Q: What is the leucine lying among the polar and charged side chains of this site?

A: It sits on a strand of the target, a DUF4878 domain-containing protein from Paenibacillus, facing a 68-residue minibinder. All structures and binding outcomes here are computed, not measured.

Q: The target sequence is: MVYLDHSQLAGDELELVKIANLAAEHQNDGDEQAYFSLFDSKRDPNMKMASYKITKMLLESVSVKSETSALIVALVTTVENGENTRLYSFIKENGKWKITDID

The starting binder is: QITAREFNRLIIVAEARAAMGEGFTDEVRRQFKSLRALARESGDYDGVFEIARDFAAEQGVELSLADL

Co-folded model of the target and the binder:
Amino acid sequence: MVYLDHSQLAGDELELVKIANLAAEHQNDGDEQAYFSLFDSKRDPNMKMASYKITKMLLESVSVKSETSALIVALVTTVENGENTRLYSFIKENGKWKITDID
Amino acid sequence: QITAREFNRLIIVAEARAAMGEGFTDEVRRQFKSLRALARESGDYDGVFEIARDFAAEQGVELSLADL
């Protein structure tokens, strides 16, 4: 497994990338409770965690739009589907970054 | 001809650019998701790309095959 490199990041960008890495780790571990703990309080309760195993993630961009809104674009490789471009959307909820959606 | 993987990348990039702009709403996000679903259901990625390009332009985003 190759996670997003955050060695040159600080502040909000570092925190956001760490959350995306944790989401991948929890998905690979099959830990739904830990995975969904990273999501905001208004997430769709019917949302499902994918069962695909992630093998590699490459950071394409991390963008902090405002004090409360941010995005990550990553290239995510899975065993079953190869490399695909994914969009992580974030809000800041009660002072903490949370995932709103992974597209 | 545009592949499924190429189409998905183009739409995700367009959504990300739109999301950095003003006026991005949950409805706009759902429309980007619907375009991906439409392409998958129809199998017509080139045709749906034209629809997606028009929609992205409404959001202030220029879609181009150069974004691949």

The first step changes I to A at position 12 and E to L at position 15, in the binder's first helix. I12 rests on target T85, R86, L87 and D103; E15 touches L87, near the like-charged D103. Would this be a poorer binder?

A: Yes, far poorer in prediction, with no reliable pose. Alanine probably leaves a gap where isoleucine lay, though the two changes are not separated.

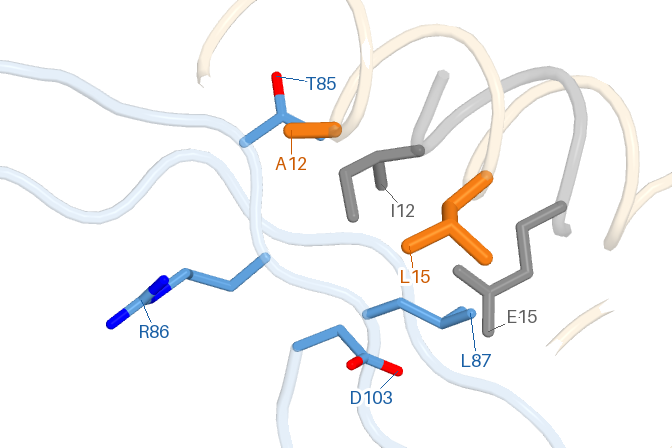
I to A at position 12 and E to L at position 15 by target T85, R86, L87 and D103, with old side chains gray, new ones orange and target residues blue. These views use one predicted model apiece and draw its polar contacts as dashes; the text follows the consensus of the predictions, so the two can differ.

Q: Next come E to D at position 15 and R to I at position 36. Binder R36, in the second helix, forms a salt bridge with target D103. How does binding shift, if at all?

A: Predicted binding falls steeply, and the pose is uncertain. The variant keeps an acid near D103 while removing a positive partner, a likely mismatch.

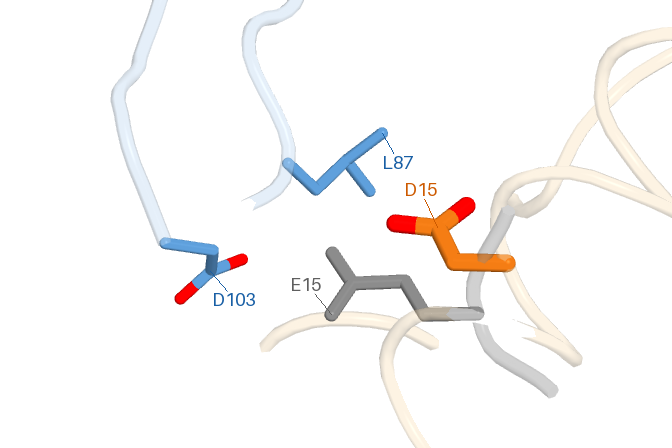
E to D at position 15, overlaid on the earlier pose, by target L87 and D103.

Q: Take A to S at position 19 and G to A at position 21. Both old backbones hydrogen-bond to target K65, and A19 contacts L71. Would this strengthen the grip?

A: No, the modelled grip weakens. Binder S19 keeps its bond but leaves L71, and A21 only grazes K65. Serine may be too polar, or the loop may need glycine's flexibility.

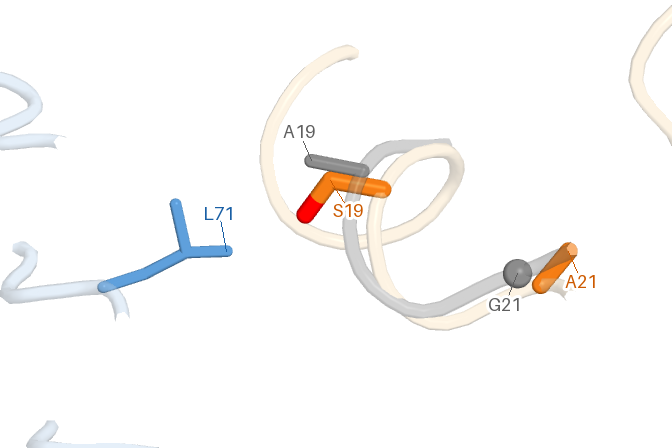
A to S at position 19 and G to A at position 21, with target L71.

Q: Binder A16 touches target L87, and M20 lies against S63, K65 and L71. Claim: A to E at position 16 with M to Q at position 20 matches the running best. True or false?

A: False; it is predicted to bind far worse, without a settled pose. Polar groups probably suit these leucines badly.

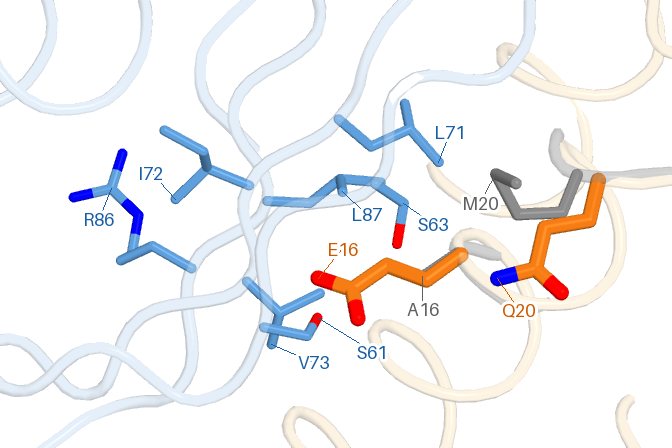
A to E at position 16 and M to Q at position 20, overlaid on the earlier pose, by target S63, L71, V73 and L87.

Q: Binder K33, in the second helix, pairs with target D101 and touches D103. Suppose K to L at position 33 were present. Would binding suffer?

A: Yes, greatly, and the prediction finds no dependable pose. Leucine cannot form a salt bridge, which suggests these aspartates need a charged partner.

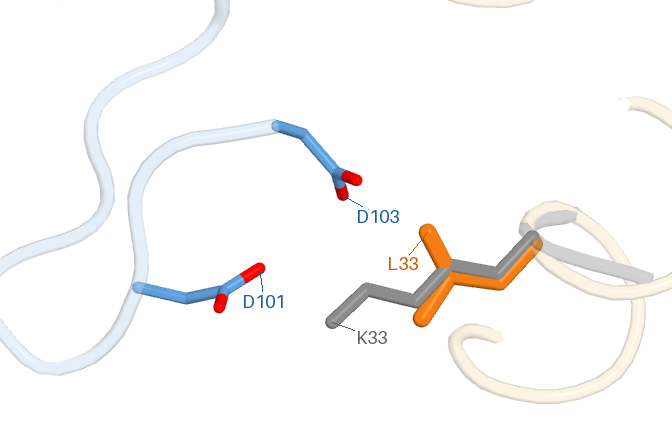
K to L at position 33, overlaid on the earlier pose, by target D101 and D103.

Q: Now N to T at position 8 and R to Q at position 9. Binder N8 brushes target N84; R9 forms a salt bridge with E60 and hydrogen-bonds to T85. Which way does binding move?

A: Sharply downward in prediction, with no convincing pose. Losing the charge facing E60 is a plausible cause.

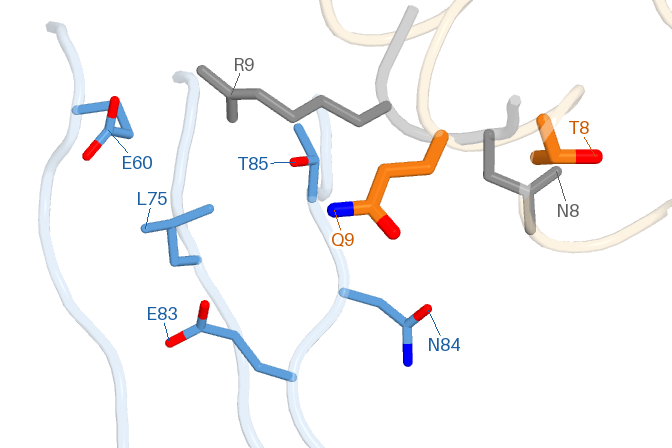
N to T at position 8 and R to Q at position 9, by target E60, N84 and T85.

Q: Would R to K at position 9, facing target E60, with R to E at position 36, facing D103, tighten the grip?

A: No, the computed grip is far weaker and the placement uncertain. Glutamate probably repels D103, and lysine may not reproduce arginine's hydrogen bonding.

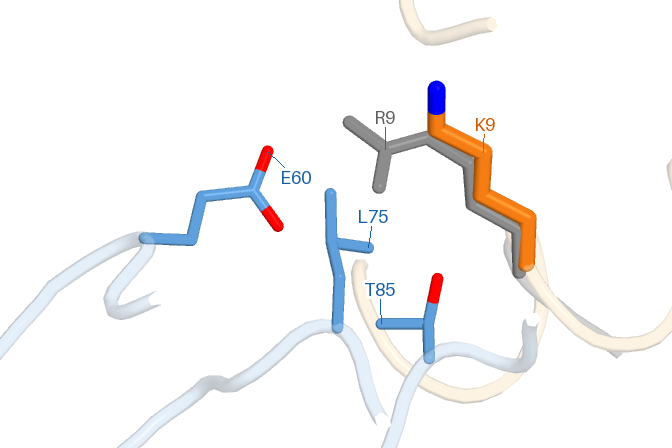
R to K at position 9, overlaid on the earlier pose, by target E60, L75 and T85.

Q: Binder I12 and A16 both touch target L87. Claim: I to P at position 12 with A to G at position 16 leaves binding about equal. True?

A: False; predicted binding is much worse, with no trustworthy pose. Proline and glycine both tend to destabilize helices, which may undo this face.

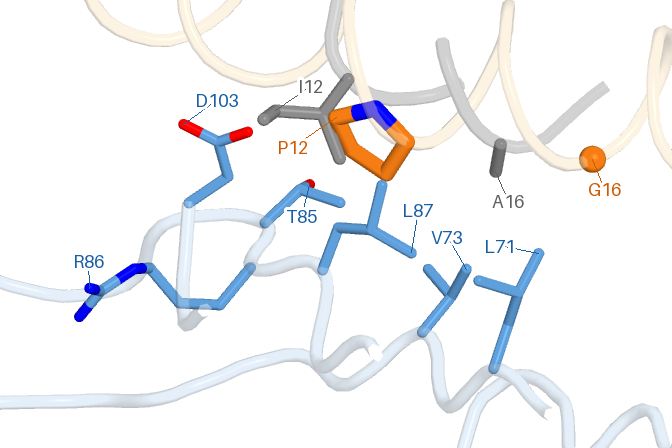
I to P at position 12 and A to G at position 16, overlaid on the earlier pose, by target T85, L87 and D103.

Q: Suppose R to K at position 5 and I to L at position 12. Binder R5 hydrogen-bonds to the target's E83 backbone, and I12 covers T85 to L87. Is the binder poorer?

A: Yes, far poorer as modelled, and no pose is secure. Both changes are conservative, so shape may matter, perhaps isoleucine's branching.

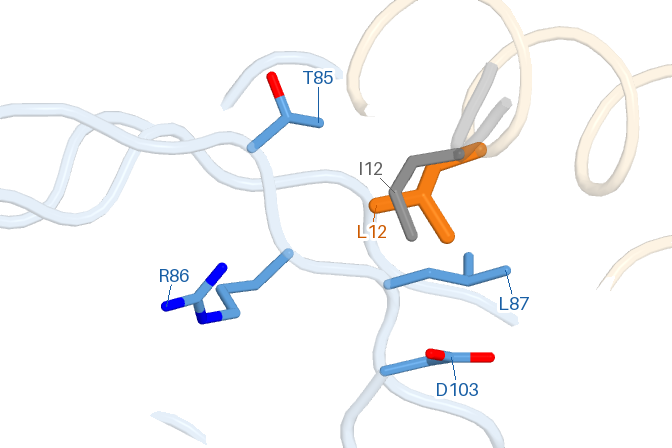
I to L at position 12, by target T85, R86, L87 and D103.

Q: Binder I12 and R36 both reach target D103. How does binding shift with I to A at position 12 and R to M at position 36?

A: It is predicted to drop heavily, again without a firm pose. Packing and a salt bridge are given up together, and either could be responsible.

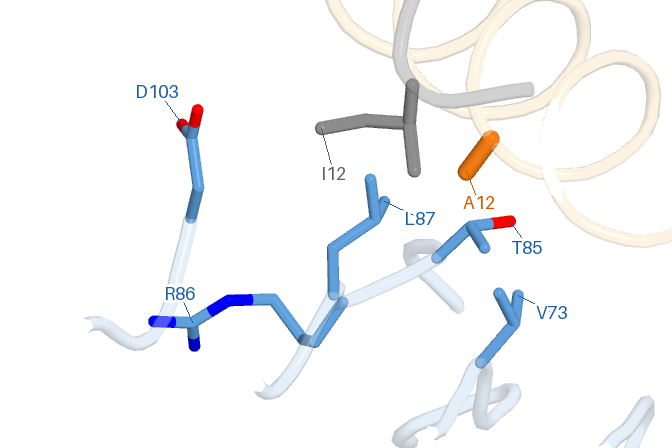
I to A at position 12, by target V73, T85, L87 and D103.

Q: Would K to R at position 33, where lysine pairs with target D101, strengthen the grip?

A: No, it weakens greatly in prediction. Binder R33 bridges both D101 and D103, but R9 loses its bond to target T85 and I12 leaves R86. The bulkier group may nudge the first helix out of place.

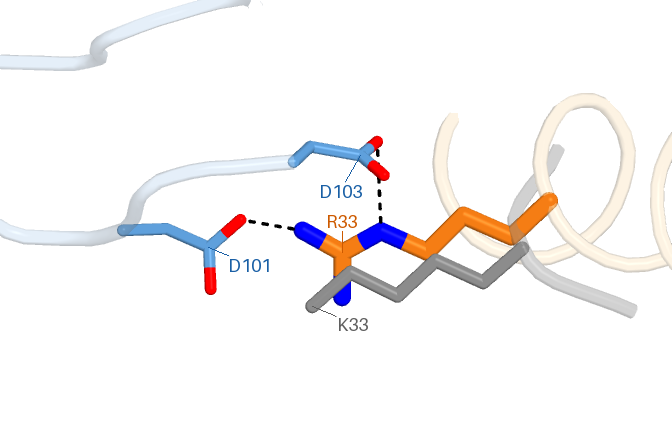
K to R at position 33, by target D101 and D103.

Q: Binder R29, in the second helix, only skims target D101. Claim: R to K at position 29 and the running best bind about equally. True or false?

A: False; the variant is predicted to bind better and replaces the starting design as the running best. K29 forms salt bridges with target D101 and D103 and hydrogen-bonds to S89. Lysine's compact tip probably fits where arginine's does not.

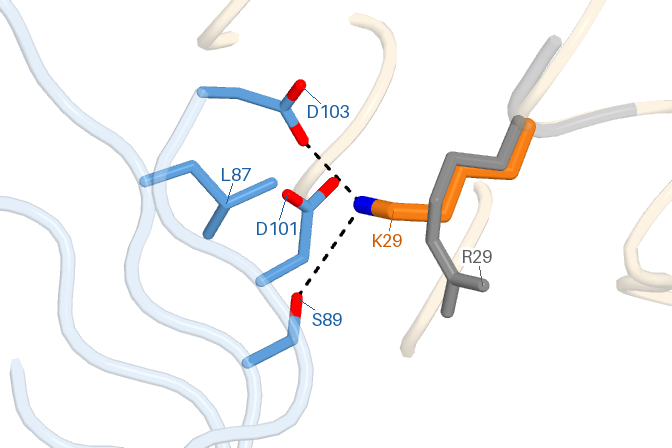
R to K at position 29, by target S89, D101 and D103.

Q: Binder R5 now hydrogen-bonds to the backbone of target N81 and E83. Suppose R to V at position 5. Would binding be poorer?

A: Yes, far poorer in prediction. V5 makes no lasting contact, the binder shifts, and R9 loses target E60 and T85. In this sequence, arginine seems to help hold the pose.

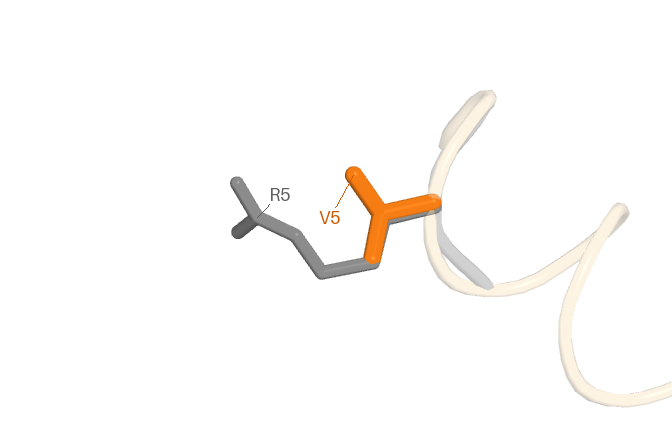
R to V at position 5, with the old binder overlaid on the new pose and no target residue close enough to draw.

Q: How does binding shift with E to W at position 15 and R to Y at position 36, where the old residues touch target L87 and D103 respectively?

A: Modelled binding falls a long way. Binder W15 lies against both, but Y36 has no stable contact and R9 leaves target T85. The lost salt bridge or the added bulk could explain it.

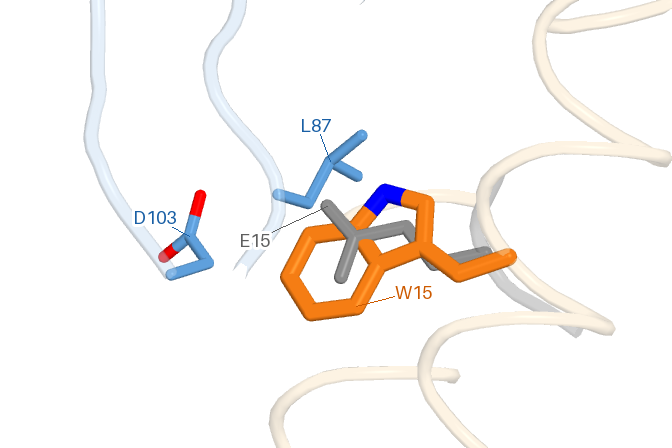
E to W at position 15, by target L87 and D103.

Q: Binder K29 engages target S89, D101 and D103. Would K to N at position 29 strengthen the grip?

A: No, the predicted grip is much weaker. N29 keeps no steady contact, probably because it is short and uncharged.

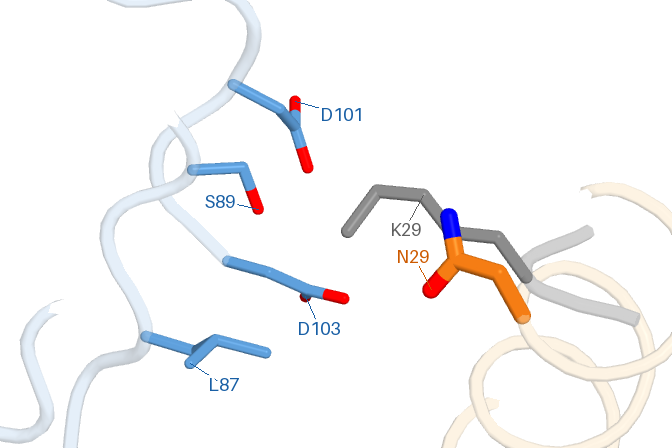
K to N at position 29, by target S89, D101 and D103.

Q: Combine R to V at position 5, where arginine bonds to the target's backbone, with E to L at position 15, beside target L87 and D103. Claim: this equals the running best. True?

A: False; it is predicted to bind better and becomes the running best. Binder V5 and L15 touch the target only lightly, and K29 loses target S89 and D103, so new contacts don't explain the gain. Since valine alone fared badly, L15 makes the difference here, plausibly by removing repulsion with D103.

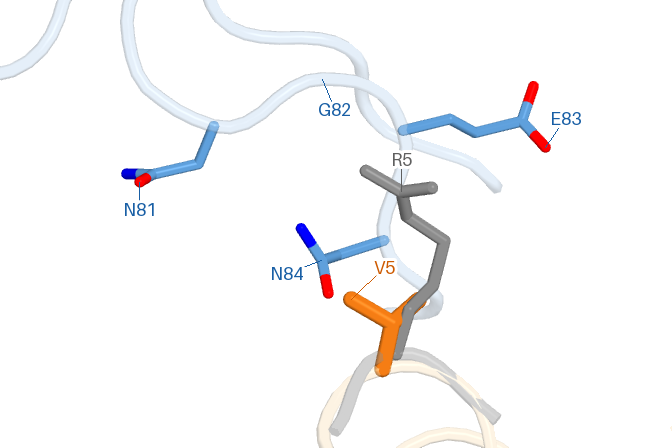
R to V at position 5, by target N81, E83 and N84.

Q: Suppose V to R at position 5 and M to E at position 20. Binder V5 grazes target E83 and N84; M20 lies on S63, K65 and L71. Is binding poorer?

A: Yes, the prediction is worse. Binder R5 bonds to target N81, E83 and N84, but E20 hardly reaches S63, A19 leaves L71 and G21 releases K65. Methionine's packing probably steadies that end.

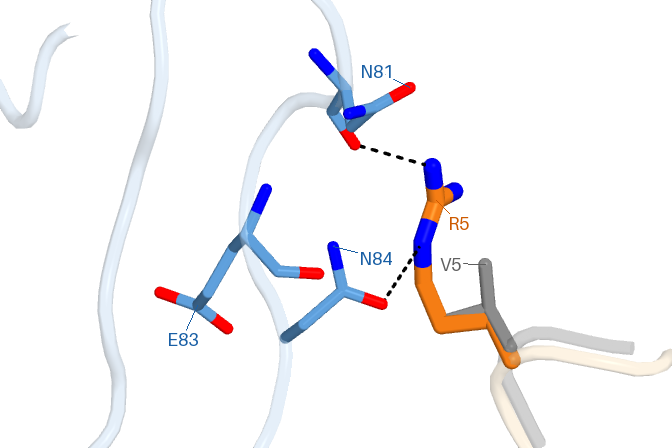
V to R at position 5, by target N81, E83 and N84.

Q: Binder N8 now bonds to the target's T85 backbone, and K33 bridges D101 and D103. How does binding shift with N to E at position 8 and K to R at position 33?

A: Far downward in prediction, with no credible pose. Arginine at 33 already fared badly alone, and an added acid may also be unwelcome.

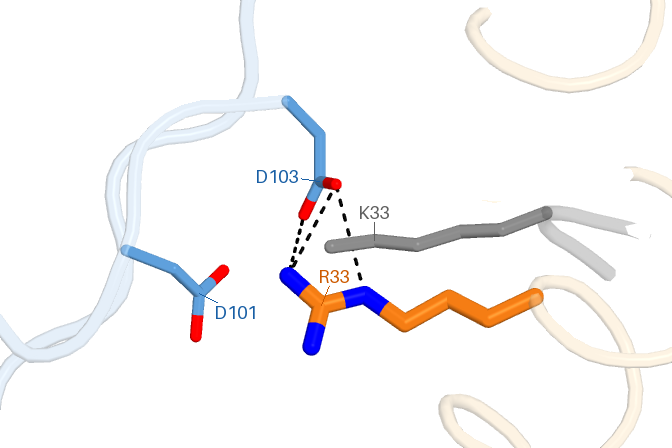
K to R at position 33, by target D101 and D103.

Q: Which design is best overall?

A: The one carrying R to V at position 5, E to L at position 15 and R to K at position 29. It is predicted to bind far better than the start, with a confidently modelled interface: QITAVEFNRLIIVALARAAMGEGFTDEVKRQFKSLRALARESGDYDGVFEIARDFAAEQGVELSLADL

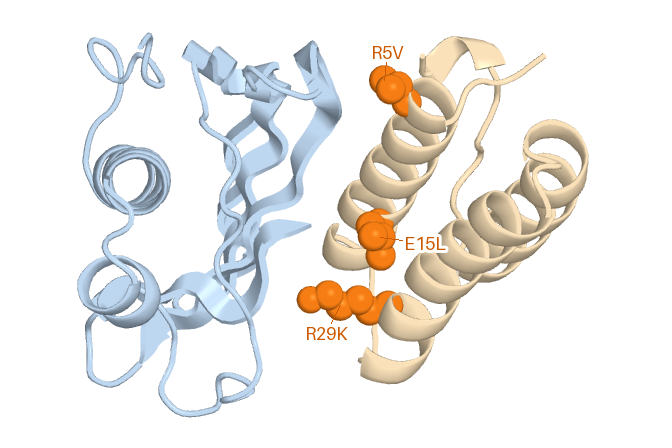
The final complex, target pale blue and binder pale orange, with side chains that differ from the start as orange spheres.

Q: What does this target want from a binder?

A: The predictions favor positive side chains facing its acids: binder R9 at target E60, and K29, K33 and R36 at D101 and D103, with lysine preferred to arginine at 29 and 33. They favor nonpolar packing from binder I12 on target L87 and from A19 and M20 on L71, plus hydrogen bonds from binder N8 to the target's T85 backbone and from the A19 and G21 backbones to target K65. Valine at 5 is favored only alongside leucine at 15. They appear to disfavor acids near D103, polar groups against the leucines and helix breakers, though much of that evidence comes from paired changes.